# A minibinder for a Nocardia ATP-dependent DNA ligase family protein

The binder covers a surface formed by one target helix and the neighbouring strands and loops, where aromatic and aliphatic side chains lie among charged ones. The target is a Nocardia protein with an ATP-dependent DNA ligase family domain, and the 70-residue minibinder meets it with two helices. All structures and binding outcomes here come from computation, and none has been measured.

Target sequence: MLAIGGVPPDEPGWAVEMKWDGVRIIAVCTAGECALYSRSGNQVGDSYPELVMALKALAGKRSLILDGEIVAPEADGAPSFGRLQRRMHVARPTGQLIGEVPVRLFAFDVLTLDDRDTMRETYLIRREILTELAFATPLSAPPHWLDTDAEKLLEVAREHRLEGIVSKRADSVYLPGRRSPAWIKTPFRLNTEVVVAGWTFRAELQRMHERQI

Starting binder: MSRSSSSSSSSDDEILAELSHAIIRLFREYLRALFAGDDGAERAWRKLSRALKLYDRYKRRKRRRRRRKS

Predicted structure:
């Protein structure tokens, strides 16, 4: 599910999450195997063997599909996209590179758990399922806050150099691959120059996606 | 006198400032604990969530309070 840009809602029934600075992925686990897919549909698990191993351990033989963000934290815990780039382009990284640039998967949604179609459950129920999965490092479910001060959380995100916040409607279902007003992203800055270049990038990404890997 | 009006406004502003500083510090503690894989992440998250609820309560109270006309 894709967020739309906007101001945080000032009404009940919305949760706020941090907008983590990393790369969006879908994790797909079935029958003891796990794969990581980028936003463009490419398999990227070879770059993150420690995440794939952790996902296999978590899922076991279960069928599990997670939506999340891979981040590369600095020593103080702050995500750094520049650090993450050192891992994104390296298949089967050495133990030294894994140690120099540790990554984490923040799983913020669950699309499938076994035979359960969790995408038809509400956001709050999907968050409860994430809690029950009992993630351990390098996997975690990031925090969310229902009916809270979004302006204060946006300030917290700014102070810790995150991208912003995402407001999610508590009663919403998950709509795979679709932009939904149930997810509203609020970045710190309007990226007007990137929006112009992003129009060009979107057209190129669409051509790449159609070509597949 | 004017003291009661100033005292009420100052008290809410002081509480909001203290909660704001605590929230920012607690989020830093949460990030550090989360990446270290240490059990403190859950505890920091609960403290942070409580502080955010209090902050929202006092902020709404301040918004509803109107300056007294006198």
């Amino acid at each position: 599910m894709l967020a739309i840009g906007g101001v945080p809602p000032d009404e009940p029934g919305w949760a706020v999450e941090m907008k983590w600075d990393g790369v969006r992925i879908i994790a797909v686990c079935t029958a003891g195997e796990c794969a990581l897919y980028s936003r463009s549909g490419n398999q990227v698990g070879d770059s993150y063997p420690e995440l794939v191993m952790a996902l296999k351990a978590l899922a076991g033989k279960r069928s599990l599909i997670l939506d999340g963000e891979i981040v590369a934290p600095e020593a103080d815990g702050a995500p750094s996209f520049g650090r993450l780039q050192r891992r994104m382009h390296v298949a089967r990284p050495t133990g030294q590179l894994i140690g120099e640039v540790p990554v984490r998967l923040f799983a913020f949604d669950v699309l499938t758990l076994d035979d359960r179609d969790t995408m038809r459950e509400t956001y709050l129920i999907r968050r409860e399922i994430l809690t029950e999965l009992a993630f351990a490092t390098p996997l975690s479910a990031p925090p969310h806050w229902l009916d809270t001060d979004a302006e204060k959380l946006l300030e917290v995100a700014r102070e810790h150099r995150l991208e912003g916040i995402v407001s999610k409607r508590a009663d919403s279902v998950y709509l795979p691959g679709r932009r939904s007003p149930a997810w509203i992203k609020t970045p710190f800055r309007l990226n007007t120059e990137v929006v112009v270049a992003g129009w060009t990038f979107r057209a190129e990404l669409q051509r790449m996606h159609e070509r597949q890997i | 006198m004017s003291r009661s009006s100033s005292s009420s406004s100052s008290s809410d502003d002081e509480i909001l400032a203290e909660l704001s500083h605590a929230i920012i510090r607690l989020f830093r503690e949460y990030l550090r604990a989360l990446f270290a894989g240490d059990d403190g992440a859950e505890r920091a998250w609960r403290k942070l969530s409580r502080a955010l609820k209090l902050y929202d309560r006092y902020k709404r109270r301040k918004r509803r309070r109107r300056r007294r006309k006198s």

Mutated residues always belong to the binder, and the residues they touch belong to the target. Each mutant is compared with the current lead, initially the starting binder.

## The contact face of helix 1

The first mutant has threonine in place of Ser20, which hydrogen-bonds to Lys152, and alanine in place of Phe35, which lies against Val71, Pro73, Gly77, Arg104 and Phe106. Predicted affinity increases, and both mutations are carried forward. Thr20 keeps the hydrogen bond and adds packing against Lys152, while Ala35 retains only a backbone hydrogen bond to Arg104. The ring appears dispensable, though neither mutation can be credited alone.

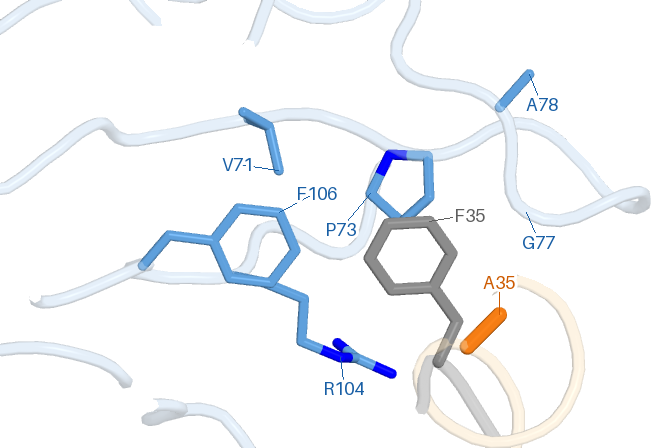
Alanine (orange) in place of Phe35 (gray), with target residues including Pro73, Arg104 and Phe106 in blue. The close-ups each come from a single predicted structure, whose polar contacts are dashed; some don't hold up in repeat predictions, and the text doesn't count them.

Methionine in place of Leu31 alters a contact with the target's Trp20, Gly77 and His160. The mutant ranks worse. Methionine keeps all three partners and also reaches Ala78, so lost contacts are not the explanation; leucine's branched, less flexible shape may fit better.

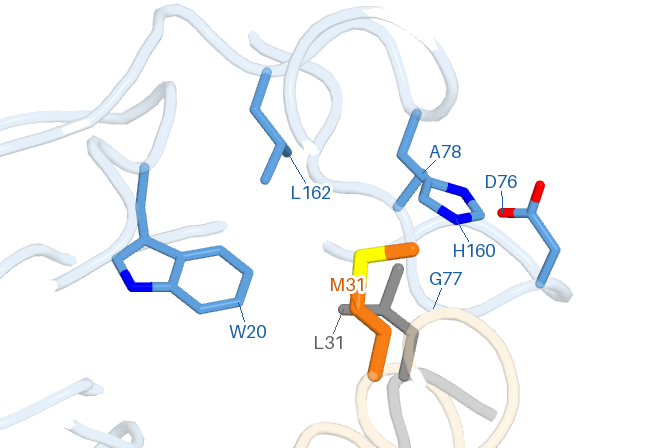
Methionine in place of Leu31, near target Trp20, Gly77, Ala78 and His160.

Leu34 rests on the target's Phe106. With lysine in its place, predicted binding is essentially unchanged, and the current lead stays. Lysine touches Ser140 instead, perhaps an even trade.

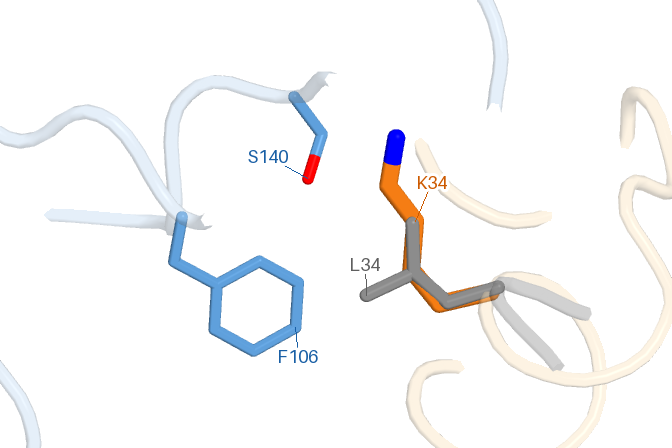
Lysine in place of Leu34, with target Phe106 and Ser140.

Tyrosine in place of Leu26, which has no lasting target contact, is predicted to be tolerated but is not kept. Tyrosine finds no partner either, which probably explains the neutral result despite contacts gained elsewhere.

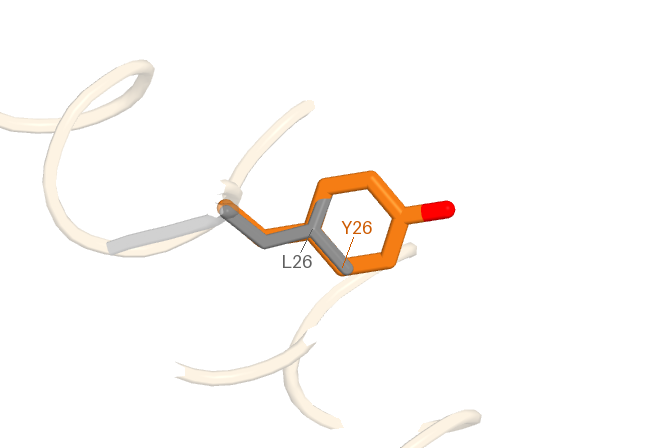
Tyrosine in place of Leu26, with no target residue close enough to draw.

Next comes tyrosine in place of Phe27, whose ring sits among the target's Met18, Trp20, Val156, His160 and Leu162. Predicted affinity decreases sharply. The new ring exchanges Trp20 for Trp145 and keeps the other partners. This largely nonpolar pocket probably accommodates a hydroxyl poorly, since burying one without a hydrogen bond is costly.

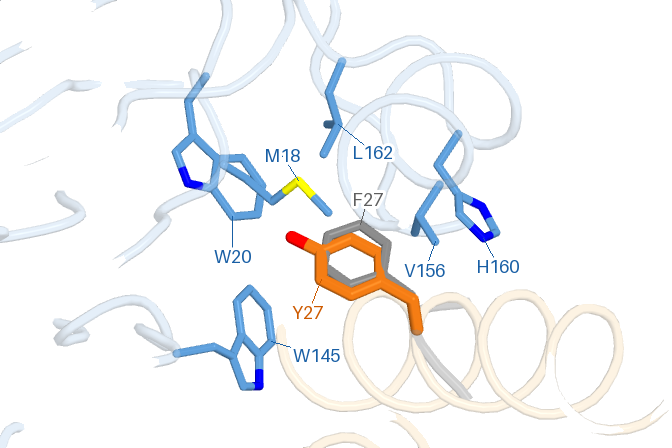
Tyrosine in place of Phe27, among target Met18, Trp20, Trp145, Val156, His160 and Leu162.

## Along the target helix and beside Trp145

One mutant combines threonine in place of Ile24, which contacts Glu159 and His160, with isoleucine in place of Leu52, which contacts Trp145 and Leu153. Predicted binding is reduced. Thr24 keeps its partners, but Ile52 loses Leu153, and the binder's Ser49 loses its hydrogen bond to Trp145. Poorer nonpolar packing at either site could be responsible.

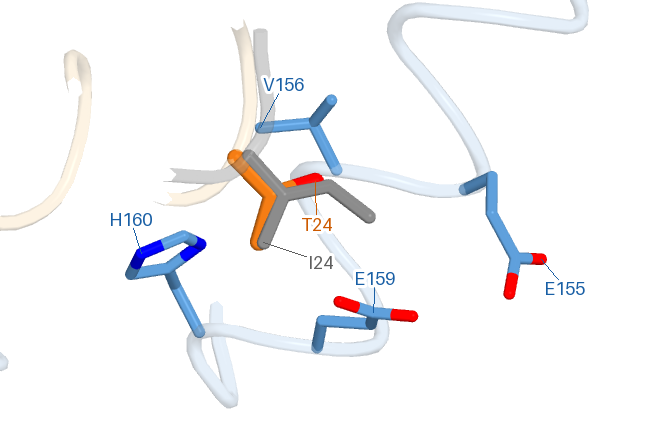
Threonine in place of Ile24, beside target Val156, Glu159 and His160.

Arginine in place of both Leu48 and Leu52 changes two residues that lean on Trp145. The predicted effect is strongly negative. No reliable bound arrangement emerges, so new contacts cannot be assigned. Two long, charged side chains probably suit this hydrophobic patch badly.

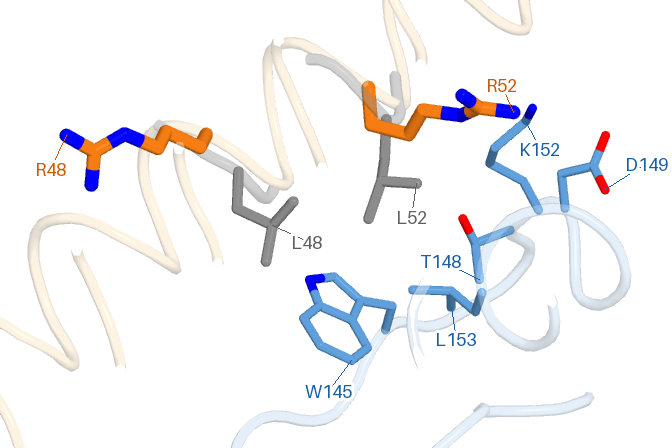
Arginine in place of Leu48 and Leu52, overlaid on the current lead's pose near target Trp145 and Leu153.

Isoleucine in place of Leu52 returns, now with alanine in place of Arg32, which only grazes Asp76 and Gly77. The mutant ranks about the same and is not adopted. Ala32 remains peripheral, and Ile52 again loses Leu153, but the binder's Ser49 keeps its hydrogen bond. This suggests that Thr24 was the costlier part of the earlier pair.

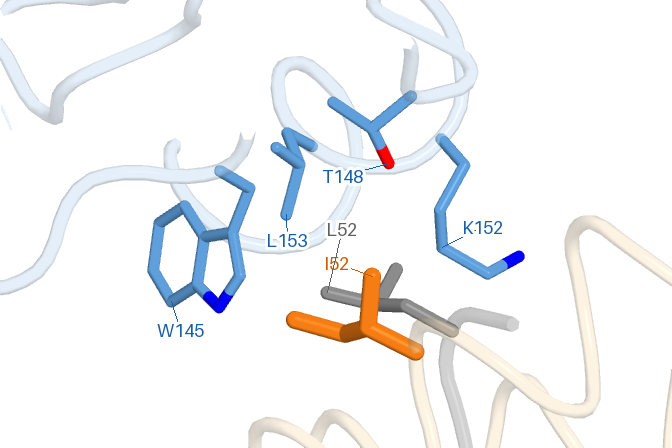
Isoleucine in place of Leu52, with target Trp145, Thr148, Lys152 and Leu153.

## The middle of helix 1 and its surroundings

Phenylalanine in place of Tyr30 removes the hydroxyl from a ring lying against Pro143. Predicted affinity decreases. The ring still meets Pro143, and the contacts do not reveal why the hydroxyl matters.

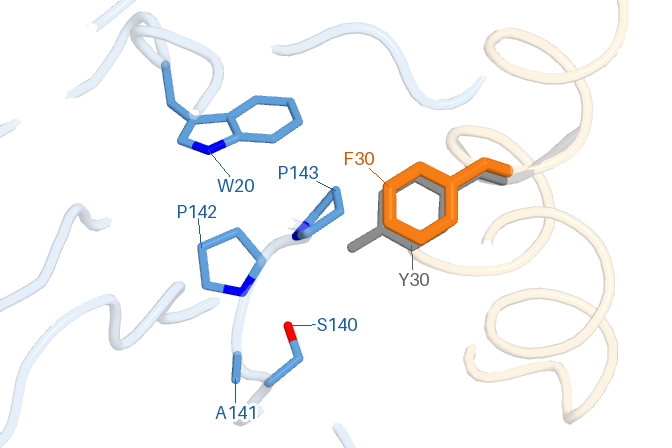
Phenylalanine in place of Tyr30, near target Trp20, Ala141 and Pro143.

Alanine in place of Ile24, the neighbour of Glu159 and His160, is paired with phenylalanine in place of Tyr55, which touches Asp149 and Lys152. This mutant ranks worse. Phe55 keeps both partners, whereas Ala24 hardly reaches the target and the binder's Arg28 stops packing against His160. Lost bulk at position 24 is the likelier cause, although it is not isolated.

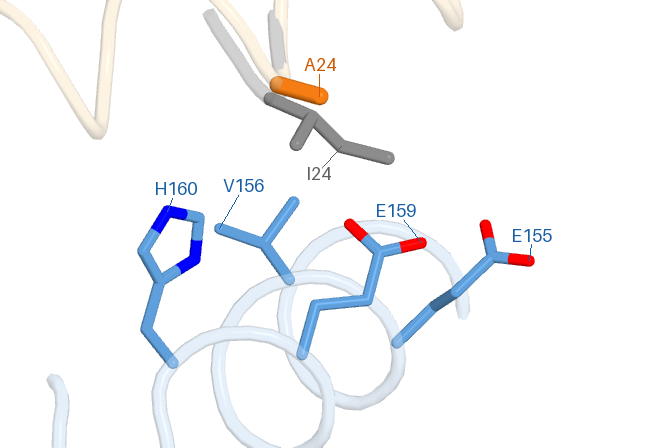
Alanine in place of Ile24, beside target Val156, Glu159 and His160.

Tryptophan in place of Tyr30, which meets Pro143, comes with threonine in place of Leu31, which meets Trp20, Gly77 and His160. The pair is predicted to be severely damaging, and the binder can no longer be placed with confidence. Enlarging one side chain while shortening its neighbour may spoil the fit of this face.

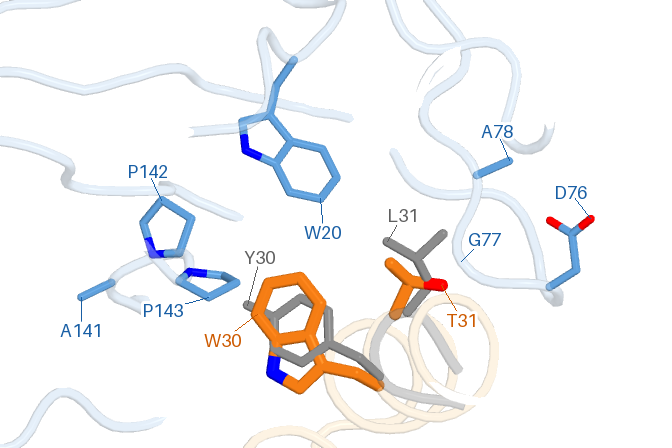
Tryptophan in place of Tyr30 and threonine in place of Leu31, with target Trp20, Gly77 and Pro143.

## The target's loops and strands

On helix 2, glutamate in place of Trp45 removes a large ring that touches Pro143, His144 and Trp145. Predicted binding is improved, and this mutant becomes the current lead. Glu45 touches only Pro143, while the binder's Ala35 picks up Pro73, as it also does in several mutants that rank worse. The contacts do not explain the gain, though a charged side chain may suit this site if it is partly exposed to water.

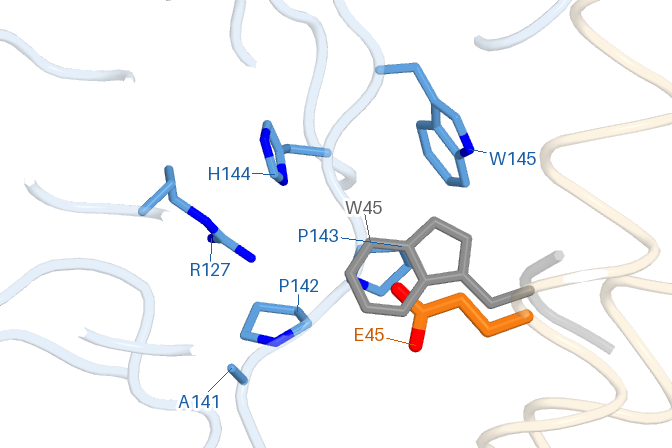
Glutamate in place of Trp45, near target Arg127, Pro143, His144 and Trp145.

Asparagine in place of Thr20, the partner of Lys152, accompanies glutamine in place of Leu31, which lies against the target's Trp20, Gly77 and His160. The predicted effect is negative. Asn20 keeps the hydrogen bond to Lys152 without the packing, and Gln31 loses the tryptophan. Both amides give up nonpolar contact, so either may contribute.

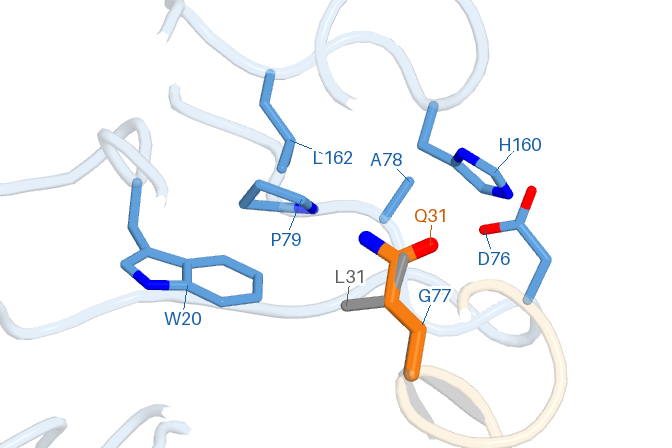
Glutamine in place of Leu31, near target Trp20, Gly77 and His160.

Threonine in place of Leu34 shortens a residue that now contacts Phe106 and makes a backbone hydrogen bond to Arg104. The mutation is predicted to be advantageous and is carried forward. Thr34 stays against Phe106 but loses the hydrogen bond. A smaller, more polar residue may suit this edge, although the contacts offer no clear reason.

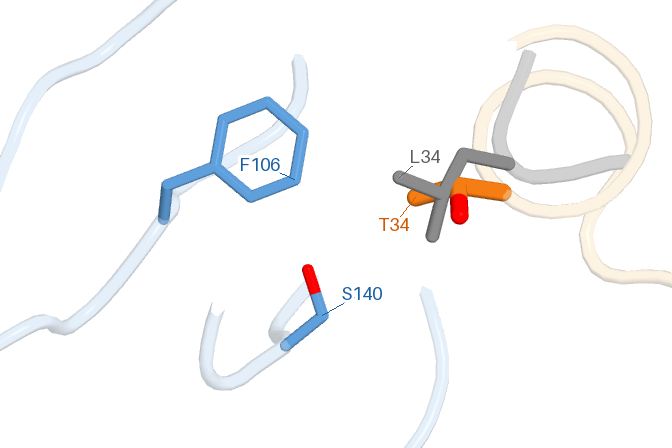
Threonine in place of Leu34, with target Phe106 and Ser140.

Serine in place of Phe27, the ring in the nonpolar pocket, is combined with tyrosine in place of Ala35, which touches Pro73 and Arg104. Predicted binding is reduced. Ser27 hydrogen-bonds to His160 but gives up the pocket packing, while Tyr35 spreads over Pro73, Ala75, Gly77 and Pro102. The vacated pocket probably outweighs anything tyrosine adds.

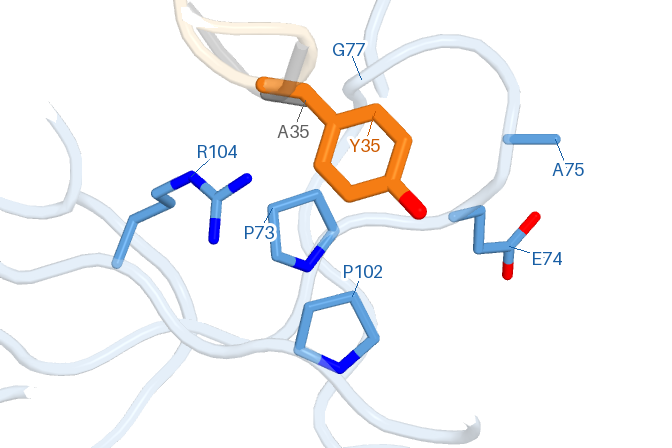
Tyrosine in place of Ala35, near target Pro73, Ala75, Gly77, Pro102 and Arg104.

## The whole interface

The best design carries Thr20, Thr34, Ala35 and Glu45. It ranks far better than the starting binder, and its interface is predicted with confidence.

Final binder: MSRSSSSSSSSDDEILAELTHAIIRLFREYLRATAAGDDGAERAERKLSRALKLYDRYKRRKRRRRRRKS

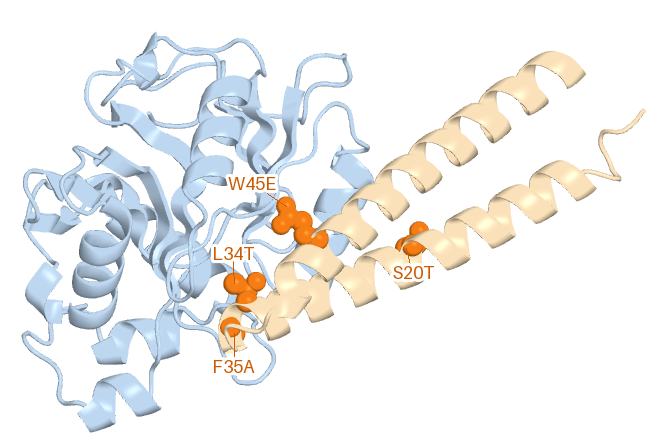
The final complex, with the target pale blue, the binder pale orange and side chains that differ from the start as orange spheres.

The predictions favor a hydrophobic centre on the binder. On helix 1, Phe27 fills the pocket around the target's Met18, Trp20 and Leu162, supported by Leu31, a bulky nonpolar Ile24, and Tyr30 with its hydroxyl. On helix 2, Leu48 and Leu52 cover the target's Trp145, and isoleucine appears acceptable at position 52.

Around this centre, the predictions favor smaller or more polar binder residues: Thr20 together with Ala35, Thr34 against Phe106, and Glu45 beside Pro143. They disfavor a hydroxyl at position 27, flexible or polar replacements for Leu31, and paired arginines against Trp145. Additional contacts alone do not reliably raise predicted affinity.